Client: The target is the ATP synthase epsilon chain from Chromobacterium violaceum: MSKMRVEVVSTEQLIFSGEAEFVVAPATEGEIGVYPQHVPLLTRIKPGVLRLKVPGTKEEVLVAVSGGMMEVQPSLITVLADTAIRGEDLDEARANEAKRAAEDALKHATDDMSTAKAHAALAVAIAELKTLDYLKKRAH

The starting binder is an antibody Fv: VH: QVQLVQSGAEVKKPGASVKVSCKAFGYTFTIDYIHWVRQAPGQGLEWVGWINPKNGYTNYAQKFQGRVTMTRDTSISTAYMELSRLRSDDTAVYYCARGTPFGGYFEIWGQGTMVTVSS VL: DIQMTQSPSSVSASVGDRVTIACRASESIDDYLNWYQQRPGKAPQLLIYAASYLQSGVPSRFSGSGSGTDFTLTINSLQPEDFATYYCQQYDNNRATFGGGTKLEIK

Predicted starting complex, target first:
Amino acid sequence: MSKMRVEVVSTEQLIFSGEAEFVVAPATEGEIGVYPQHVPLLTRIKPGVLRLKVPGTKEEVLVAVSGGMMEVQPSLITVLADTAIRGEDLDEARANEAKRAAEDALKHATDDMSTAKAHAALAVAIAELKTLDYLKKRAH
Amino acid sequence: QVQLVQSGAEVKKPGASVKVSCKAFGYTFTIDYIHWVRQAPGQGLEWVGWINPKNGYTNYAQKFQGRVTMTRDTSISTAYMELSRLRSDDTAVYYCARGTPFGGYFEIWGQGTMVTVSS
Amino acid sequence: DIQMTQSPSSVSASVGDRVTIACRASESIDDYLNWYQQRPGKAPQLLIYAASYLQSGVPSRFSGSGSGTDFTLTINSLQPEDFATYYCQQYDNNRATFGGGTKLEIK
């Protein structure tokens, strides 16, 4: 019956604020699971799905994250996402638009700056498509 | 401090419509759902539906389908519930409540809005 | 929709008593069951969520238990402010259902 606070923030936008019994994050070296009273930890997040087990919820909360950092304290997890959207706010049309934006950016990349923008767009598309895939598998 | 503040009491005739507002303070309005729950005098609680303030999606109890419309205005952190074709048995206190988008427990409640439908 | 049955519909008790209120769901809802207290003329207040988690600021004399279909709210050592109506509530398939309520009265 242990729980912790989780805050997920992108830019100046709050994406999630609530309690979780555990969090699974797409850390750069693989998925990392965090439970209450974990020792302090700071880790980089790669594009993927952040999963939160919220008390009283049958299904996990899913957040598509394009990258960022996760700071762990014993009773608080803070995720500073580059971009993020919750699974219930995501639809296939939005995910397909993110994919098209990434493809467009790659097509027009001609220097270091535009190449970085293309990779950022791809990170968003990867995260959203992985999240939709997760939701489809859960619906089985 | 986190709170939900509702519009004032309404007296309506049968067949009219009523629109109740619920303004959120002290938190990011779009992060959690707004639920509506009513209570007829001397009776229990009855769930009416929810709205996701982020995207405007709604889910209504079957009893209210076709008569209720829930909307929101994110620029003023306000949710609305409109109930049409009012009947005397719609007389109730209407509450808004903040619930998590995933587990529907209602942590914060508005003060309630009395709607009286009488001829 | 899932039906929620509360029992008893009312109970009389004295300050200091232990009271148990039951709630039964028409089908399994795992631990997705919440309890509310409503004092006369006031909005409901959350007491217990997810069957057994105590809401912040709620006295430890309140506890919840159960899973599946049968749930219990227990109040140890009743205080004068505990005389109120209690509701259970489930949330499944993005829809909520309340029990009929249990009125706790002073004996």

Where do they meet?

Consultant: Binder residues carry HC or LC, for heavy or light chain, and unprefixed residues are the target's, all numbered sequentially along each chain. HC Ile31 lies against strand residues Leu14, Ile15 and Phe16, while HC Asn52, HC Lys54 and HC Phe102 gather around helical Glu88 and Asp89. The light chain meets Glu19, Glu21 and the loop from Pro55 to Lys58. Every structure here, and every verdict on binding, is computed rather than measured.

Client: Tell me plainly whether HC I31T with LC Y53F helps or harms binding.

Consultant: Harms, by prediction. HC Ile31 offers the strand a hydrophobic surface, and LC Tyr53 hydrogen-bonds to Glu21. Threonine is more polar and phenylalanine lacks the hydroxyl, so either swap could be responsible, but the design has no reliable pose to inspect. The start remains the baseline.

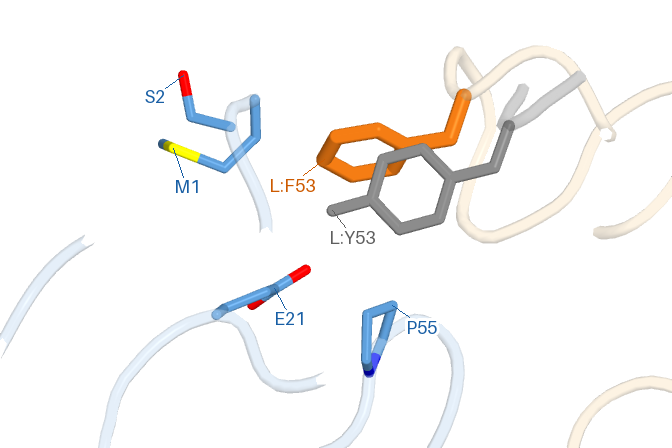
LC Y53F, old side chain gray and new orange, with target Met1, Glu21 and Pro55 in blue. In every panel, a dashed line is a polar contact in that particular model; the description keeps to bonds found in a majority of the models.

Client: Does binding get worse or better with LC Y32A?

Consultant: Better, the predictions say. The tyrosine rests against Gly56, Thr57 and Lys58, whereas alanine only grazes Gly56, and LC Asp31 now sits near the similarly charged Glu21. Those contacts don't explain the gain. This design becomes the baseline.

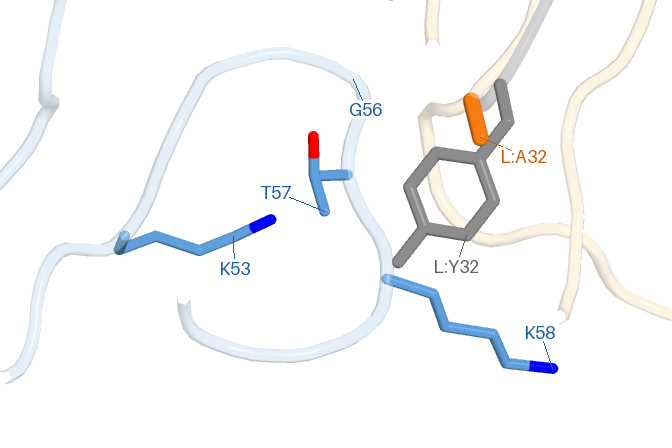
LC Y32A beside target Gly56, Thr57 and Lys58.

Client: Does LC Y49Q outperform the baseline?

Consultant: No, it is predicted to underperform badly. This framework tyrosine hydrogen-bonds to Glu19. Glutamine can donate hydrogen bonds too, but may be too short and flexible here. The binder's placement becomes uncertain.

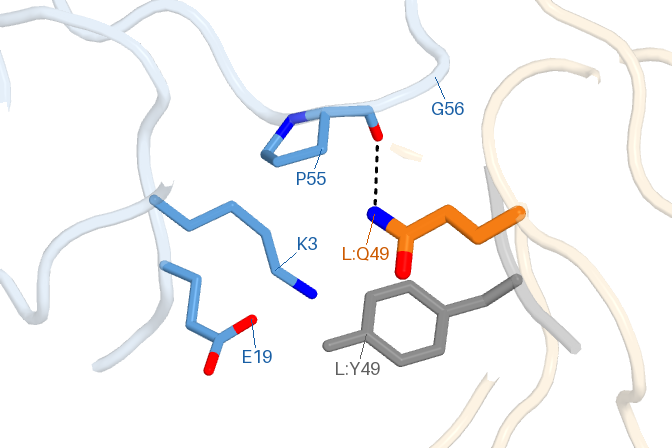
LC Y49Q near target Glu19 and Pro55.

Client: Pick the word for binding with HC N52R: stronger or weaker?

Consultant: Neither; about equal, as modelled. Asparagine hydrogen-bonds to Asp89. Arginine forms salt bridges with Glu88 and Asp89 but also approaches the positive Arg86, which may cancel the benefit. Elsewhere, LC Asp92 settles against Lys58. The baseline keeps asparagine.

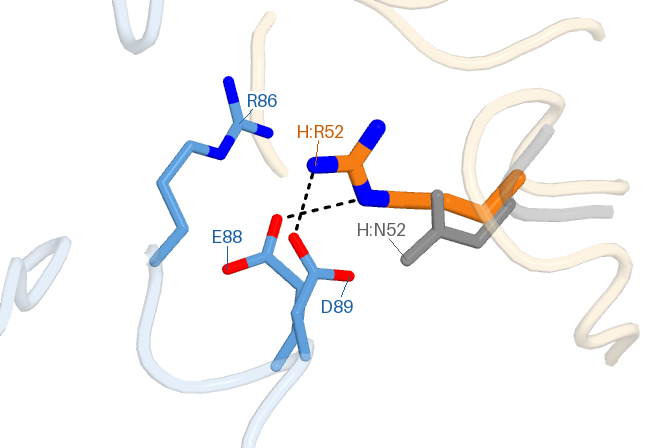
HC N52R among target Arg86, Glu88 and Asp89.

Client: Does HC K54H with LC N93R raise, lower or preserve binding?

Consultant: Lowers predicted binding sharply. In the baseline, HC Lys54 leans on Asp89 and LC Asn93 brushes Glu59. No dependable pose emerges afterward. Mostly neutral histidine may suit an acidic neighbour less well, but the two swaps can't be separated.

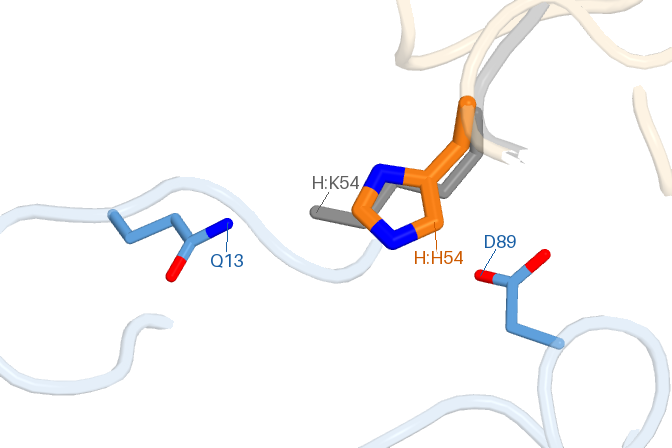
HC K54H, overlaid on the earlier pose, with target Gln13 and Asp89.

Client: Does HC T28D with LC Y53F help or harm?

Consultant: It is expected to harm binding greatly, and its pose is unresolved. HC Thr28 skims Leu14, while LC Tyr53 contacts Met1, Lys3 and Pro55 and hydrogen-bonds to Glu21 and the Met1 backbone. Both designs lacking that hydroxyl lose ground, though neither isolates its loss.

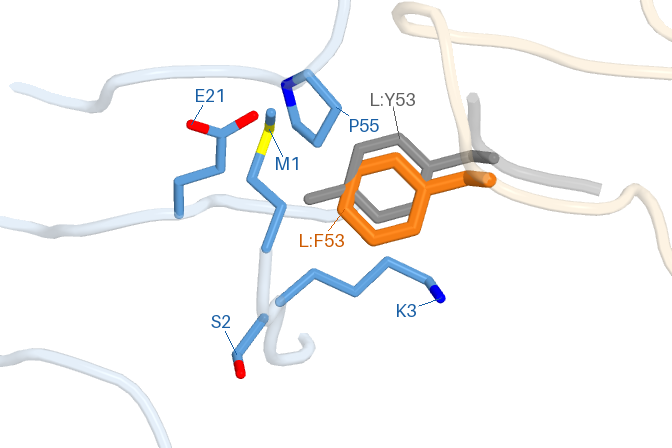
LC Y53F with target Met1, Lys3, Glu21 and Pro55.

Client: Is binding worse or better with HC K54Q?

Consultant: Much worse, in the prediction, with no trustworthy pose. This time the lysine against Asp89 is the only change. Glutamine is polar but neutral, which suggests that positive charge matters here, and the histidine design fits that reading.

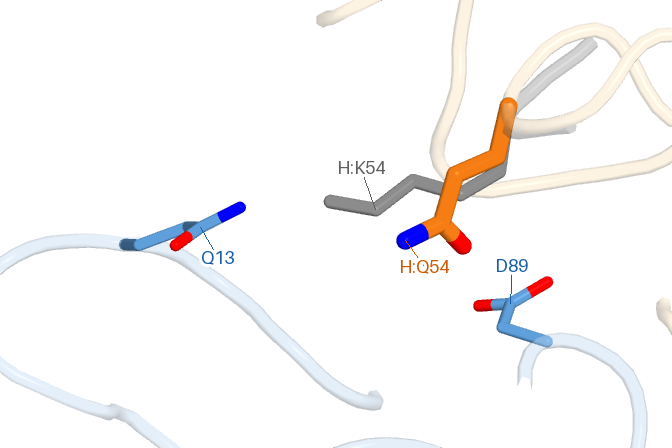
HC K54Q, placed on the earlier pose, near target Gln13 and Asp89.

Client: Does LC D30W outperform the baseline?

Consultant: No, its computed binding falls far short. Aspartate makes only glancing contact with Lys58, and the tryptophan design can't be placed reliably. Lost charge attraction or added bulk might matter, but so faint a contact explains little.

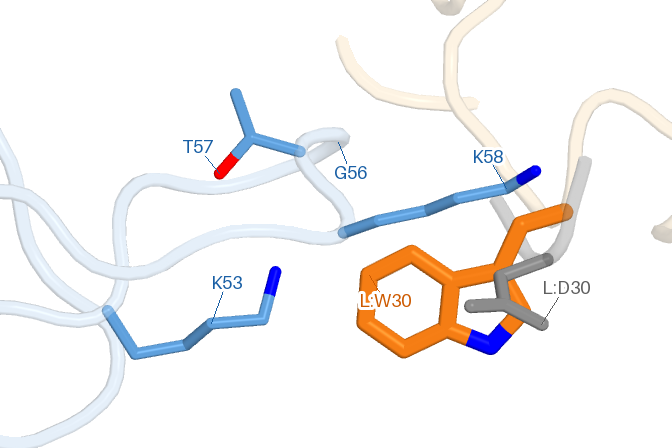
LC D30W near target Lys53 and Lys58.

Client: Stronger or weaker with LC D92Y?

Consultant: Stronger, as predicted. Aspartate's salt bridge to Lys58 gives way to a tyrosine lying against that residue. Exposed salt bridges often contribute little, and a ring may gain more by covering lysine's hydrocarbon stem. The swap joins the baseline.

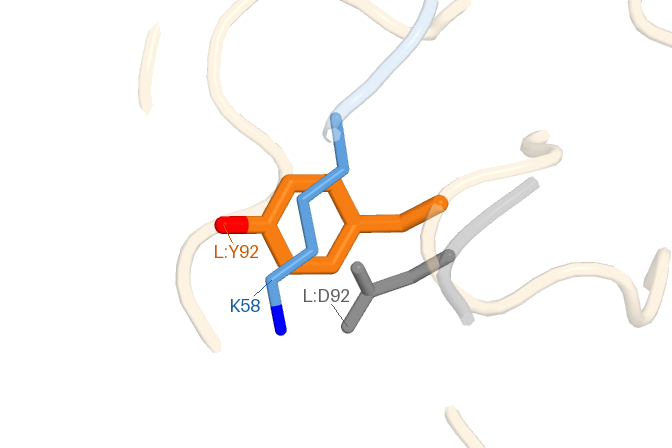
LC D92Y beside target Lys58.

Client: Indicate whether HC Y105M raises, lowers or preserves binding.

Consultant: Lowers it steeply, by computation. The tyrosine hardly reaches Glu19, so direct contact doesn't account for this. Its ring might support the shape of HC CDR3, but the methionine design gives no firm pose to check.

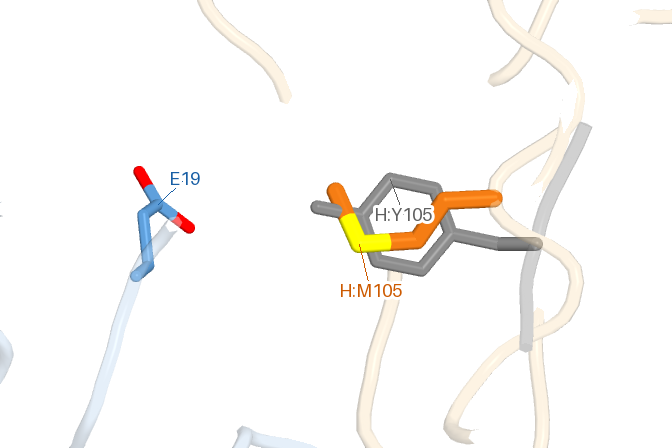
HC Y105M, superimposed on the earlier pose, with target Glu19.

Client: Does HC F102E help or harm?

Consultant: Harms predicted binding severely. Phenylalanine sits against Val61 and Glu88. Glutamate touches Val54, Thr57 and Val61 and forms a salt bridge with Arg86, while HC Lys54 bridges to Asp89 and HC Pro101 meets Arg86. However, hydrogen bonds vanish between the HC Ile31 backbone and Arg86, HC Asn52 and Asp89, and HC Asn55 and the Glu88 backbone. The new charge pairs apparently can't repay that loss.

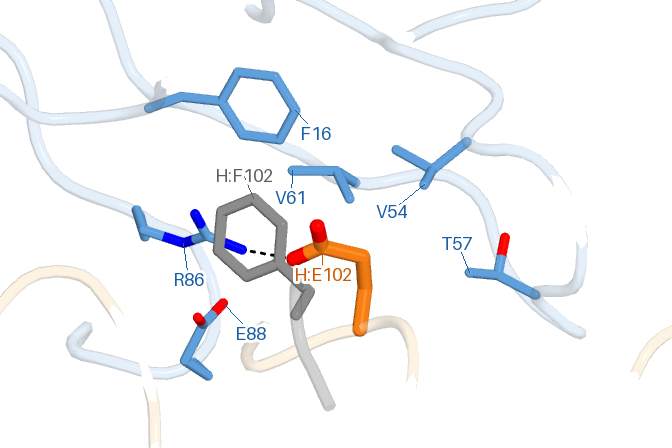
HC F102E among target Val54, Thr57, Val61 and Arg86.

Client: Worse or better with LC Y49K?

Consultant: Far worse, the modelling says, and the pose is unclear. Lysine could in principle pair with Glu19, yet it fares poorly, as glutamine does. Tyrosine's rigid ring probably holds its hydroxyl where Glu19 can use it.

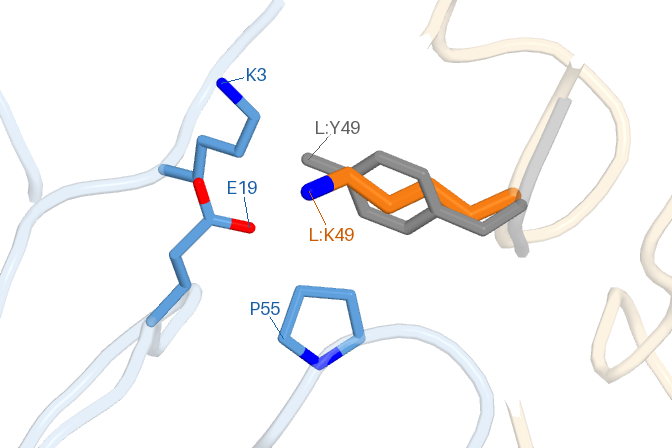
LC Y49K, overlaid on the earlier pose, with target Lys3, Glu19 and Pro55.

Client: Does HC Y57K with HC F102A outperform the baseline?

Consultant: Yes, it is predicted to. HC Tyr57 only skirts Glu88 and Asp91, whereas lysine hydrogen-bonds to the Glu88 backbone. HC Ala102 trades the ring's contacts with Val61 and Glu88 for Thr57, and HC Pro101 comes against Phe16. Neither swap earns the credit alone, and both enter the baseline.

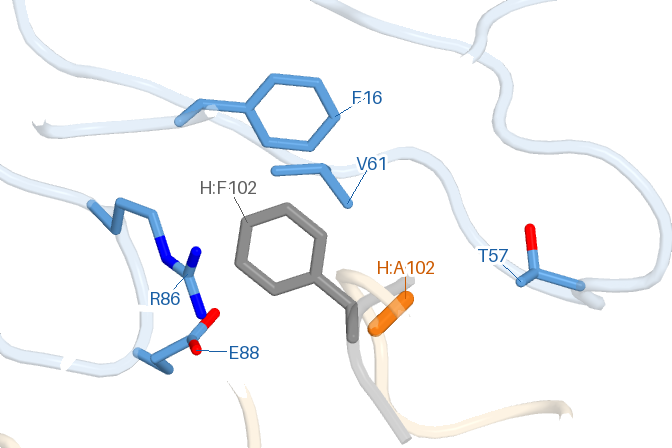
HC F102A with target Phe16, Thr57, Val61 and Glu88.

Client: Is binding stronger or weaker with LC D31L?

Consultant: Weaker, as computed. Leucine removes the negative charge near Glu21 and only brushes Gly56. Relieving repulsion ought to help, so the contacts leave this unexplained.

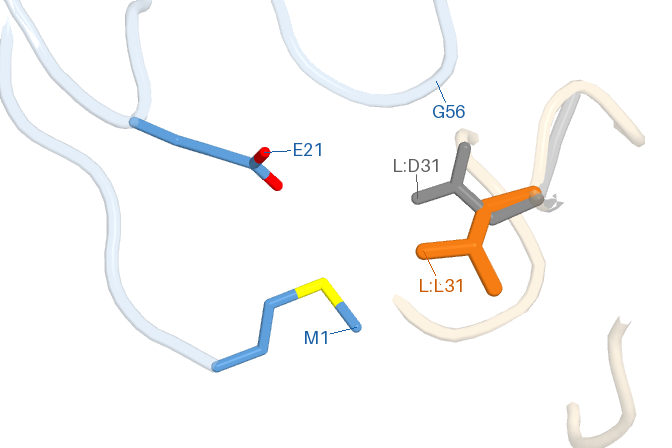
LC D31L near target Met1, Glu21 and Gly56.

Client: Does HC A102V with LC D31E raise, lower or preserve binding?

Consultant: Lowers expected binding greatly. HC Val102 loses alanine's contact with Thr57 and finds no consistent partner. LC Glu31 just grazes Gly56, where aspartate sits near Glu21. Branched valine may fit poorly, but either swap could be responsible.

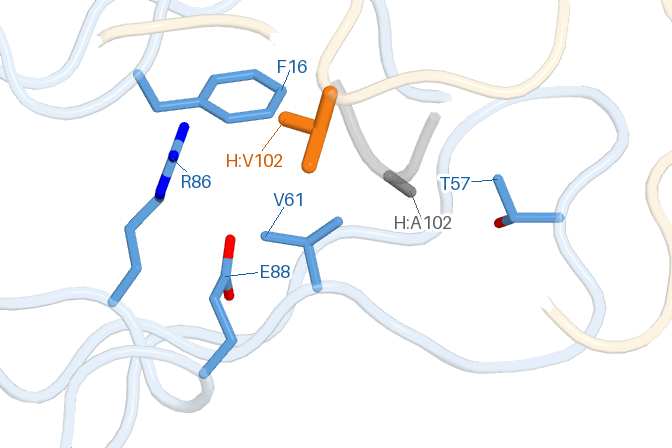
HC A102V with target Phe16, Thr57 and Val61.

Client: Which design is best overall?

Consultant: The one carrying HC Y57K, HC F102A, LC Y32A and LC D92Y. It has a confidently modelled interface and is predicted to bind far better than the start: VH: QVQLVQSGAEVKKPGASVKVSCKAFGYTFTIDYIHWVRQAPGQGLEWVGWINPKNGKTNYAQKFQGRVTMTRDTSISTAYMELSRLRSDDTAVYYCARGTPAGGYFEIWGQGTMVTVSS VL: DIQMTQSPSSVSASVGDRVTIACRASESIDDALNWYQQRPGKAPQLLIYAASYLQSGVPSRFSGSGSGTDFTLTINSLQPEDFATYYCQQYYNNRATFGGGTKLEIK

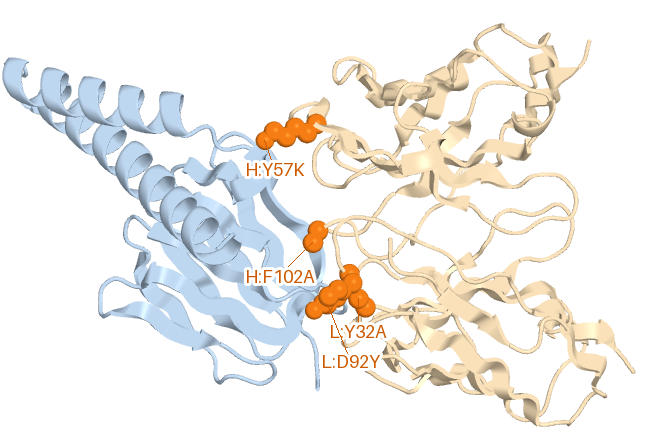
The final complex, target pale blue and binder pale orange, with side chains that differ from the start as orange spheres.

Client: What does this target want from a binder?

Consultant: The predictions favor hydrophobic cover for the strand around Phe16, from HC Ile31 and HC Pro101. Around Glu88 and Asp89, they favor hydrogen-bond donors and positive charge, supplied by HC Tyr33, HC Asn52, HC Lys54, HC Asn55 and HC Lys57. Tyrosines suit LC positions 49, 53 and 92, facing Glu19, Glu21 and Lys58 respectively. Beside the target's loop, alanine is favored at LC 32 and, in company with HC Lys57, at HC 102.

They argue against flexible replacements for LC Tyr49, a neutral residue at HC 54, and an acid at HC 102. They also favor keeping LC Asp30, LC Asp31 and HC Tyr105, since a faint or awkward-looking contact doesn't make a residue free to change.